# Substitutions in a minibinder against UgpC

The target is UgpC, the sn-glycerol-3-phosphate ABC transporter ATP-binding protein from Pseudomonadota.

Target sequence: MSQVTLSNAVKRYGAVEVLHGIDLEIAANKLTVLLGPSGCGKSTLLRMIAGLEDISDGDLRIGDRLVNDVDPSRRGCAMVFQNYALYPHQTVFKNMAFPLKMKGTPKSEIELKVRETAKVLELEPLLDRLPRDLSGGQRQRVAMGRAMIRNPEVFLFDEPLSNLDAELRVKMRLEIARLQKELGATMIFVTHDQVEAMTLADQVVIMNGGHVQQVGAPLDIYNHPANRFVAGFIGSPSMNFLPFESVRNAENAAVVRLEGGLEIALDRVVPDTARTLGVRPEHVSVGGRNLTIPEDQFTTLGAEHLGDRAYHYVRLPFGDITILQAEGQALPQTGALSLGLNADRVHFFDADGLALGQASDQTTGTT

Starting minibinder: MTDKEKKEEFRELAREMNEEFEEMKQIAKQMRLDGMPYKDAAMFIELYFALWEKHNGNVTEDKFDKFFNKFDKIVEELKKQ

Structure prediction before any mutation:
């Protein structure tokens, strides 16, 4: 299985540029997820790799091979589409066999390869069925079998789980991850669902507006977002952003002054260029002493209860925040709201939204 | 039928046609990846759309199967040229 390399890759549709000179290396034998909002260019990038969209400028390599002008059928790519693109009049067997039939593979060889692949995917009892007689998960397995039978260099998945219910999404995610490891496959997976990205990926590529915003392992991106966009995009609910006017640093401490006269005390030095403090809802504690908000300076807007936890929404002078609490815990009904912030879990962004202090790494093997 | 009822019927048909047409476009893209020439995959979309229009969006499974079988034959004949 091969790596995929894009060098200054540009895509235009007429006068409209959708991808703005992408530089990206997709590691061989790993599952890479392309993630971003609608219109960010992730599906266009996937289709360019497949050869279903022409590259407008730059270089695309699969392994050492420049594939800019190579036909889709000769790139060594196999694709699983959102709707699986099964041939509806053909049985499971014939759907899986089709790529080999188009190559002129002898019927006896086709039979052996389809049966072997069907064993791996638990499709053997279904080989004579039509796609309309299958569940969504079974149709996905057939599309996967058709892809595997080509013995591709790269597997390409275009939102393959988006049409499945929540329970089936979990099962299919685990199955894709198992197959990736079993085959040692290079897989590129496009999704708008960050749960899929964070649970499947060896590497996540965050895209926005036709640019790559950050590349890294899921937890590295979660813990060390490169900018405010990534910080707000990864995690649900979004990170809280607390804009501040000034900071006073001491040896190992700081006081951050917020709009409205509120102050946050931290056991950490804050960069002088910082303008926004970020903290995730799950990293705010009630009852701590880092931020005390007088009773007349906040309003509880409500809560979303999820059974084991609840998200509480609070309006402050400078904006709304979200606080995660365990089930059955409530915010104070009267008096000041006192919040704790772990200095190791707080993020700082400059006026342009770039993360500050990004160079610090987690201690290896201790988390 | 009133003009409003006719319009709603056509809107419903157009919605179904658009959804099915997008699925056929993905099948044609799959054909390209499997090695079918661009002209043949494009012809699949055009012929399916013509079939769909001929039957006012009411393509039964039997008619659909016959279309696919005929299409496979047409593609094989074209490859001999």
């Amino acid at each position: 299985m091969s790596q995929v390399t894009l060098s200054n890759a540009v895509k235009r549709y007429g006068a409209v540029e959708v991808l703005h000179g992408i530089d990206l290396e997709i590691a061989a034998n790993k599952l890479t997820v392309l993630l971003g909002p609608s219109g960010c260019g992730k599906s266009t990038l996937l289709r360019m790799i497949a050869g279903l969209e022409d590259i407008s400028d730059g270089d695309l390599r699969i392994g050492d091979r420049l594939v800019n002008d190579v036909d889709p059928s000769r790139r060594g790519c196999a694709m699983v589409f959102q709707n699986y693109a099964l041939y509806p009049h053909q049985t499971v067997f014939k759907n899986m066999a089709f790529p080999l039939k188009m190559k002129g593979t002898p019927k006896s060889e086709i039979e052996l390869k389809v049966r072997e692949t069907a064993k791996v995917l638990e499709l053997e009892p279904l080989l004579d069925r039509l796609p309309r007689d299958l569940s969504g998960g079974q149709r996905q397995r057939v599309a996967m079998g058709r892809a595997m039978i080509r013995n591709p260099e790269v597997f390409l998945f275009d939102e393959p789980l988006s049409n499945l219910d929540a329970e089936l999404r979990v099962k299919m995610r685990l199955e894709i991850a198992r197959l990736q490891k079993e085959l040692g496959a290079t897989m590129i997976f496009v999704t708008h669902d960050q749960v899929e990205a964070m649970t499947l990926a060896d590497q996540v590529v965050i895209m926005n507006g036709g640019h790559v915003q950050q590349v890294g392992a899921p937890l590295d991106i979660y813990n060390h977002p490169a900018n405010r966009f990534v910080a707000g995009f990864i995690g649900s609910p979004s990170m809280n952003f607390l804009p501040f006017e000034s900071v006073r640093n001491a040896e190992n401490a700081a006081v951050v002054r917020l709009e409205g006269g509120l102050e946050i005390a931290l056991d950490r030095v804050v960069p002088d260029t910082a303008r926004t403090l970020g903290v995730r809802p799950e990293h705010v504690s009630v009852g701590g002493r880092n931020l005390t908000i007088p009773e007349d300076q906040f309003t509880t807007l409500g809560a979303e209860h999820l059974g084991d936890r609840a998200y509480h929404y609070v309006r402050l002078p400078f904006g709304d925040i979200t606080i995660l609490q365990a089930e059955g815990q409530a915010l104070p009904q009267t008096g000041a709201l006192s919040l704790g912030l772990n200095a190791d879990r707080v993020h700082f962004f400059d006026a342009d939204g770039l993360a500050l202090g990004q160079a610090s790494d987690q201690t290896t093997g201790t988390t | 039928m009133t003009d409003k009822e006719k319009k709603e019927e056509f809107r419903e048909l157009a919605r179904e046609m658009n959804e099915e047409f997008e699925e056929m476009k993905q099948i044609a893209k799959q054909m390209r990846l499997d090695g079918m020439p661009y002209k043949d995959a494009a012809m699949f979309i055009e012929l399916y759309f013509a079939l769909w229009e001929k039957h006012n969006g009411n393509v039964t499974e039997d008619k659909f199967d016959k279309f696919f079988n005929k299409f496979d034959k047409i593609v094989e004949e074209l490859k001999k040229q």

All structures here, and every gain, loss or lack of change in binding, are computed rather than measured.

## L33D and F68H

The mutant combining L33D and F68H ranks far lower than the starting design, which remains the baseline. On binder helix 2, L33 lies against target L52, P72, M79 and F81, with a backbone hydrogen bond to target R150. On helix 4, F68 rests on target P88 and H89. The mutant cannot be placed reliably on the target. A carboxylate in the hydrophobic patch around L33 is a likely cause, though the histidine may contribute.

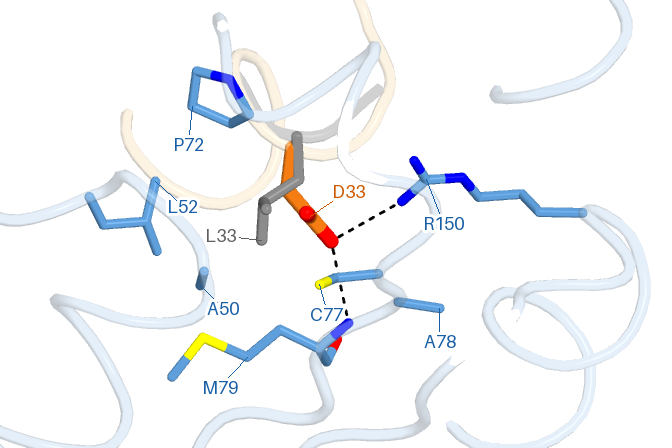
L33D near target L52, P72, M79 and R150, with the old side chain gray, the new one orange and target residues blue. Throughout, dashed lines are the polar contacts of just the one model drawn; the text counts only contacts that most of the models share.

## D34W

Predicted binding is reduced by D34W, and the baseline stands. D34, on binder helix 2, hydrogen-bonds to target Y87 and sits against F98 and P99. With tryptophan, the binding mode becomes uncertain. Despite the aromatic neighbours, the large ring probably cannot reproduce aspartate's fit or its hydrogen bond.

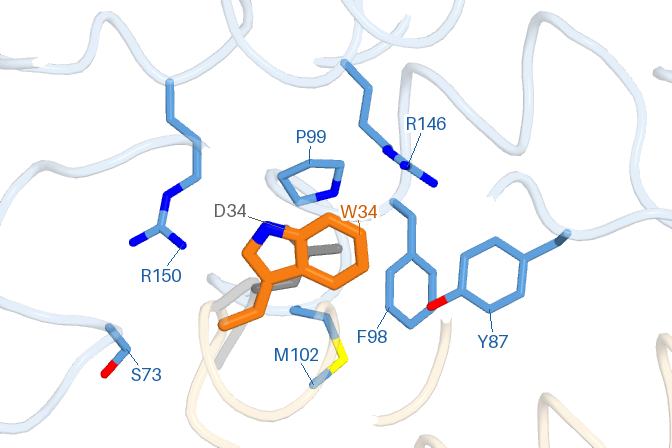
D34W among target Y87, F98, P99 and M102.

## D65I

With D65I, the binder is predicted to bind much more tightly, and this mutant becomes the baseline. The aspartate on helix 4 touches target H89, whereas isoleucine reaches both P88 and H89. A branched hydrocarbon plausibly suits these rings better than a charge that is costly to take out of water. Elsewhere, binder D62 gains a salt bridge to target R132, binder N69 meets target H89, and binder Q26 settles against target N83.

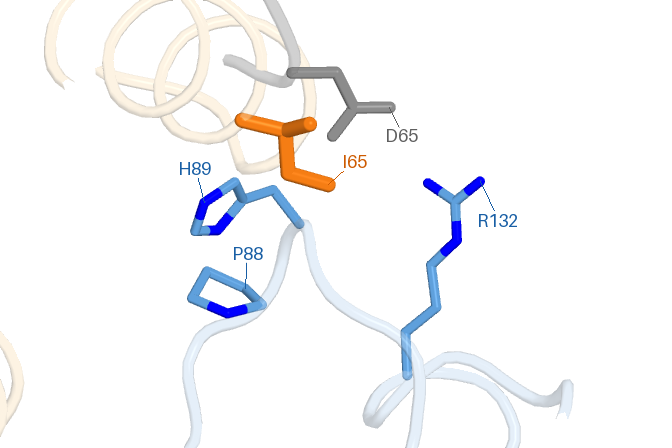
D65I beside target P88, H89 and R132.

## Y38F and F68R

Together, Y38F and F68R rank lower, and neither is kept. Y38, on binder helix 3, only grazes target D71 and P72, while binder F68 covers target Y87, P88 and H89. Neither replacement holds a consistent contact.

The interface also shifts. Binder R32 gains hydrogen bonds to the backbone of target G51 and L52, and binder M36 reaches target Y87, but binder Q30, D34 and E61 lose their packing against target A85, P99 and R132, respectively. Losing the phenyl ring at 68 looks the larger cost, although the pair does not isolate it.

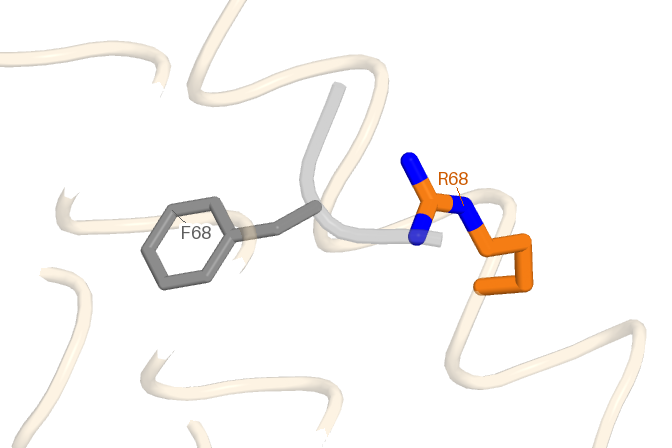
F68R, with the old binder laid onto the new pose and no target residue close enough to draw.

## Q26G and L33R

Combining Q26G with L33R sharply reduces predicted binding, so the baseline stays. Binder Q26 lies against target F81 and N83 and hydrogen-bonds to the N83 backbone, while binder L33 occupies the adjoining hydrophobic patch. No dependable complex emerges for the mutant. Either substitution could be responsible: glycine removes a side chain and can loosen helix 2, and arginine brings charge to a nonpolar site.

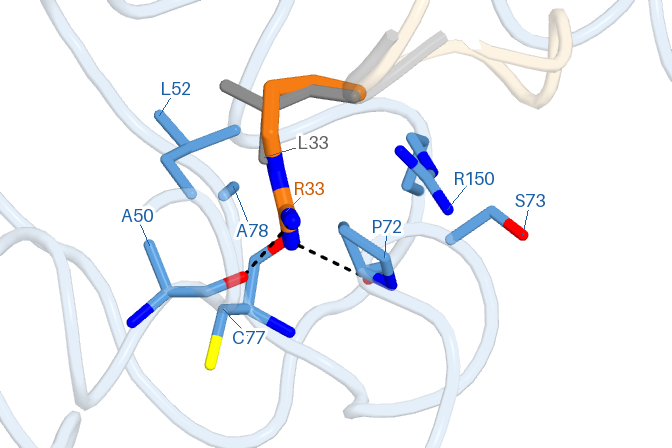
L33R near target L52, P72, S73 and R150.

## M31H

The M31H mutant is predicted to bind much more weakly and is set aside. M31, on binder helix 2, leans on target Y87, and the histidine version has no well-defined placement. Flexible, nonpolar methionine may follow the tyrosine ring in a way that a rigid, more polar imidazole cannot.

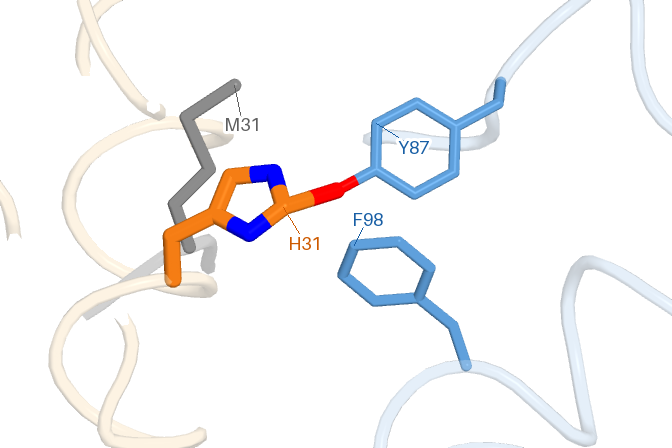
M31H with target Y87 and F98.

## M31I

M31I ranks far lower, leaving methionine in the baseline. Isoleucine keeps the position facing target Y87 hydrophobic, yet the modelled complex is again unreliable. Taken with histidine, this suggests that methionine's reach and unbranched shape matter beyond hydrophobicity alone.

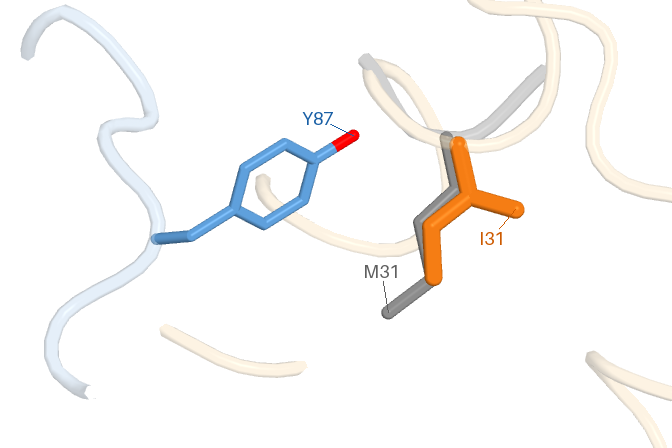
M31I next to target Y87.

## F68M

Predicted binding is improved by F68M, which joins D65I in the baseline. Methionine retains phenylalanine's contacts with target P88 and H89 but gives up Y87, and binder I65 now also touches target R132. A more pliable side chain may let helix 4 settle better in this particular background.

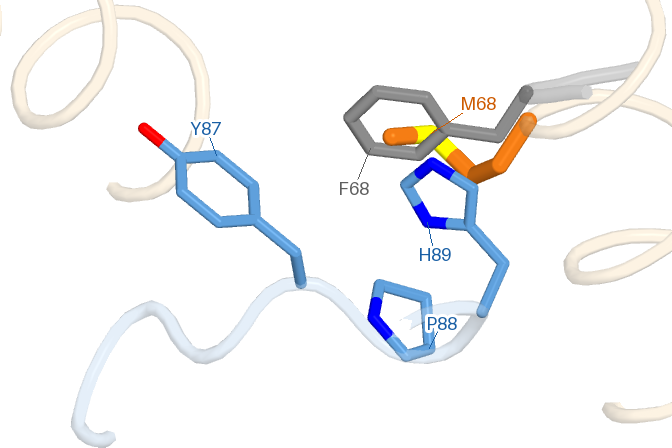
F68M alongside target Y87, P88 and H89.

## L78V

L78V leaves predicted binding essentially unchanged and is not carried forward. Neither leucine nor valine at this helix 4 position makes a lasting contact with the target, which is consistent with the neutral result.

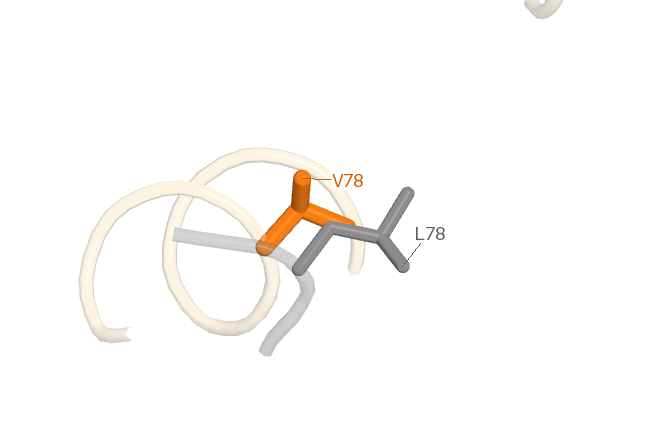
L78V, with no target residue near enough to be shown.

## E23A

The E23A mutant ranks about level with the baseline, which keeps its glutamate. E23, on binder helix 2, only brushes target N83, while alanine packs against it. The carboxylate appears dispensable, and the closer contact brings no evident benefit.

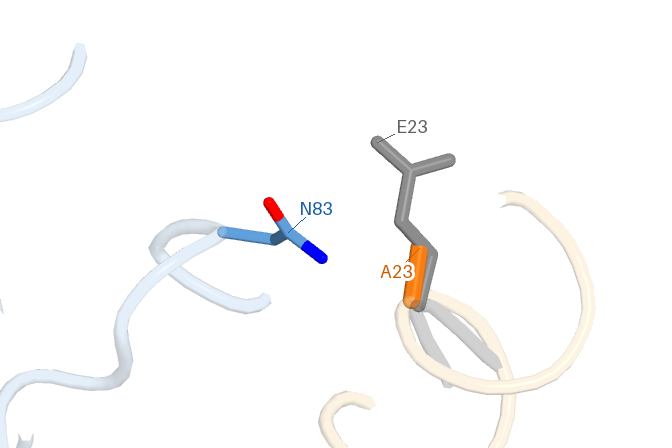
E23A beside target N83.

## E22F and D34I

With E22F and D34I, the binder is predicted to bind far more weakly, and both are dropped. E22, on binder helix 2, makes only glancing contact with target N83, whereas binder D34 supplies the hydrogen bond to target Y87. The mutant's position on the target is unresolved. Isoleucine's side chain cannot form that bond, making D34I the likelier cause, but E22F is not tested alone.

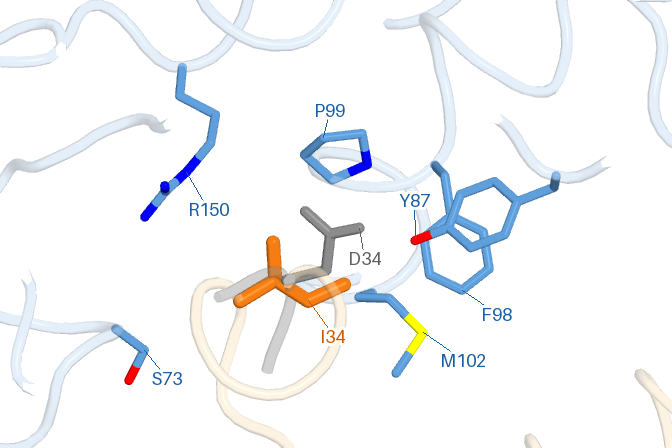
D34I among target Y87, F98, P99 and M102.

## F21Q and F64I

The pair F21Q and F64I ranks far higher and enters the baseline. Position 21 lies in a binder loop, where neither residue consistently touches the target. On helix 4, F64 rests against target P88, which the smaller isoleucine only skims. These contacts do not explain the gain. A change in the binder's own packing is possible, and neither substitution can be credited separately.

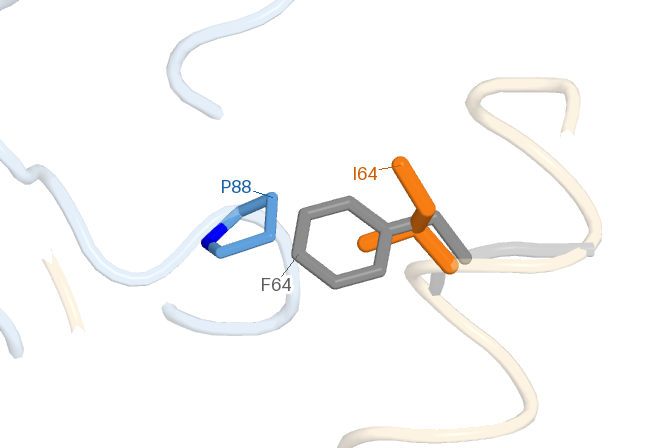
F64I near target P88.

## M68F

Restoring phenylalanine with M68F leaves predicted binding about the same, so methionine stays. Both side chains contact target P88 and H89. Methionine's earlier advantage is no longer apparent with binder Q21 and I64 present, suggesting that the preference depends on the rest of the binder.

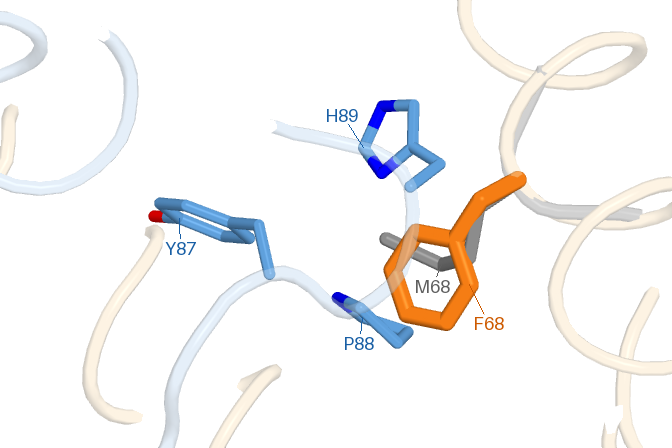
M68F with target Y87, P88 and H89.

## K29E

K29E makes no appreciable difference to the ranking and is not adopted. On binder helix 2, K29 places a positive charge near target R47, and glutamate turns that pairing into a salt bridge. Both residues lie against target L52 and F81. That shared packing may matter more than charge, since water can screen surface charges.

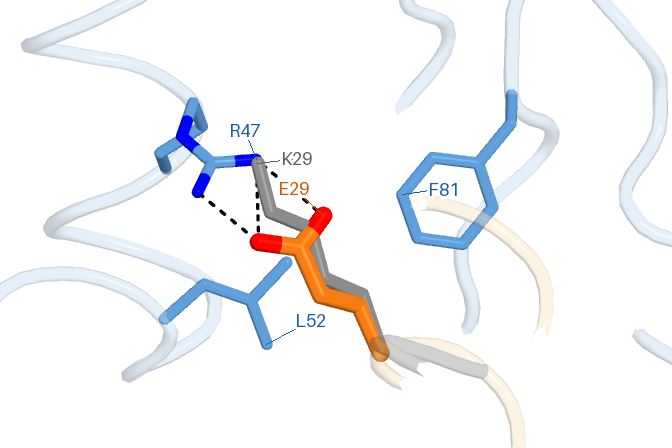
K29E beside target R47, L52 and F81.

## D34L and M68I

Predicted binding is greatly reduced when D34L accompanies M68I, and the baseline holds. Binder D34 engages target Y87, F98 and P99, and binder M68 covers target P88 and H89. The mutant's arrangement is too uncertain to assign new contacts. Loss of the Y87 hydrogen bond would fit the other results at position 34, although a β-branched residue at 68 may add to the cost.

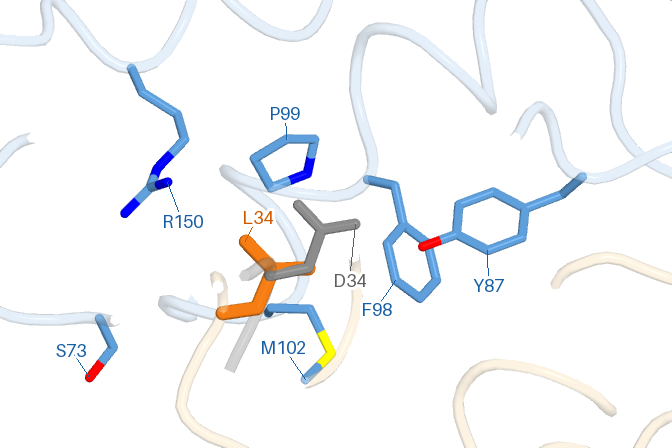
D34L among target Y87, F98, P99 and M102.

## The final design and what the target favors

The best design overall carries F21Q, F64I, D65I and F68M. It ranks far higher than the start, and its interface is predicted with confidence.

Final sequence: MTDKEKKEEFRELAREMNEEQEEMKQIAKQMRLDGMPYKDAAMFIELYFALWEKHNGNVTEDKIIKFMNKFDKIVEELKKQ

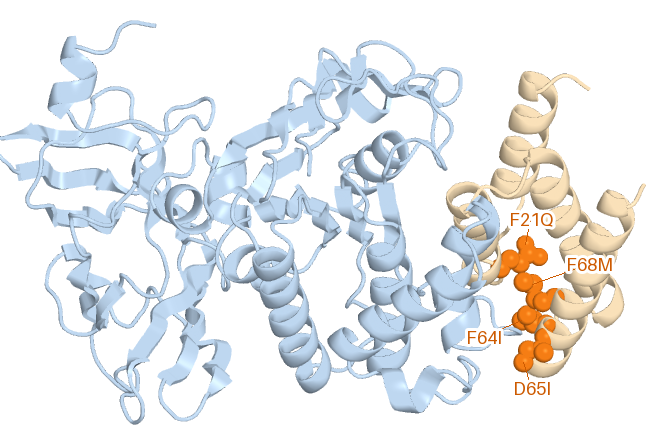
The whole final complex, with the target pale blue, the binder pale orange and side chains that differ from the start as orange spheres.

Binder helix 2 carries the centre of the modelled interface. The predictions favor leucine at 33 against target L52, M79 and F81, methionine at 31 against target Y87, and aspartate at 34 to hydrogen-bond with that tyrosine. Binder Q26 bonds to the target N83 backbone, but is never varied alone.

Several supporting contacts remain untested. Binder I27 touches target A85 and Y87, binder Q30 hydrogen-bonds to target R146, and binder R32 pairs with target D71. In the final model, K7 and R11 on binder helix 1 also form salt bridges with target D54.

On helix 4, the predictions favor nonpolar side chains over target P88 and H89: isoleucine at 65, and methionine or phenylalanine at 68. Around them, binder D62 pairs with target R132 and binder D72 hydrogen-bonds to target H89. Binder Q21 and I64 are favored as a pair, while positions 23, 29 and 78 tolerate the substitutions tried.

The predictions argue against histidine or isoleucine at binder position 31 and tryptophan at 34. On the less direct evidence of double mutants, they also disfavor aliphatic replacements at 34, either charge at 33, and polar or charged residues at 68.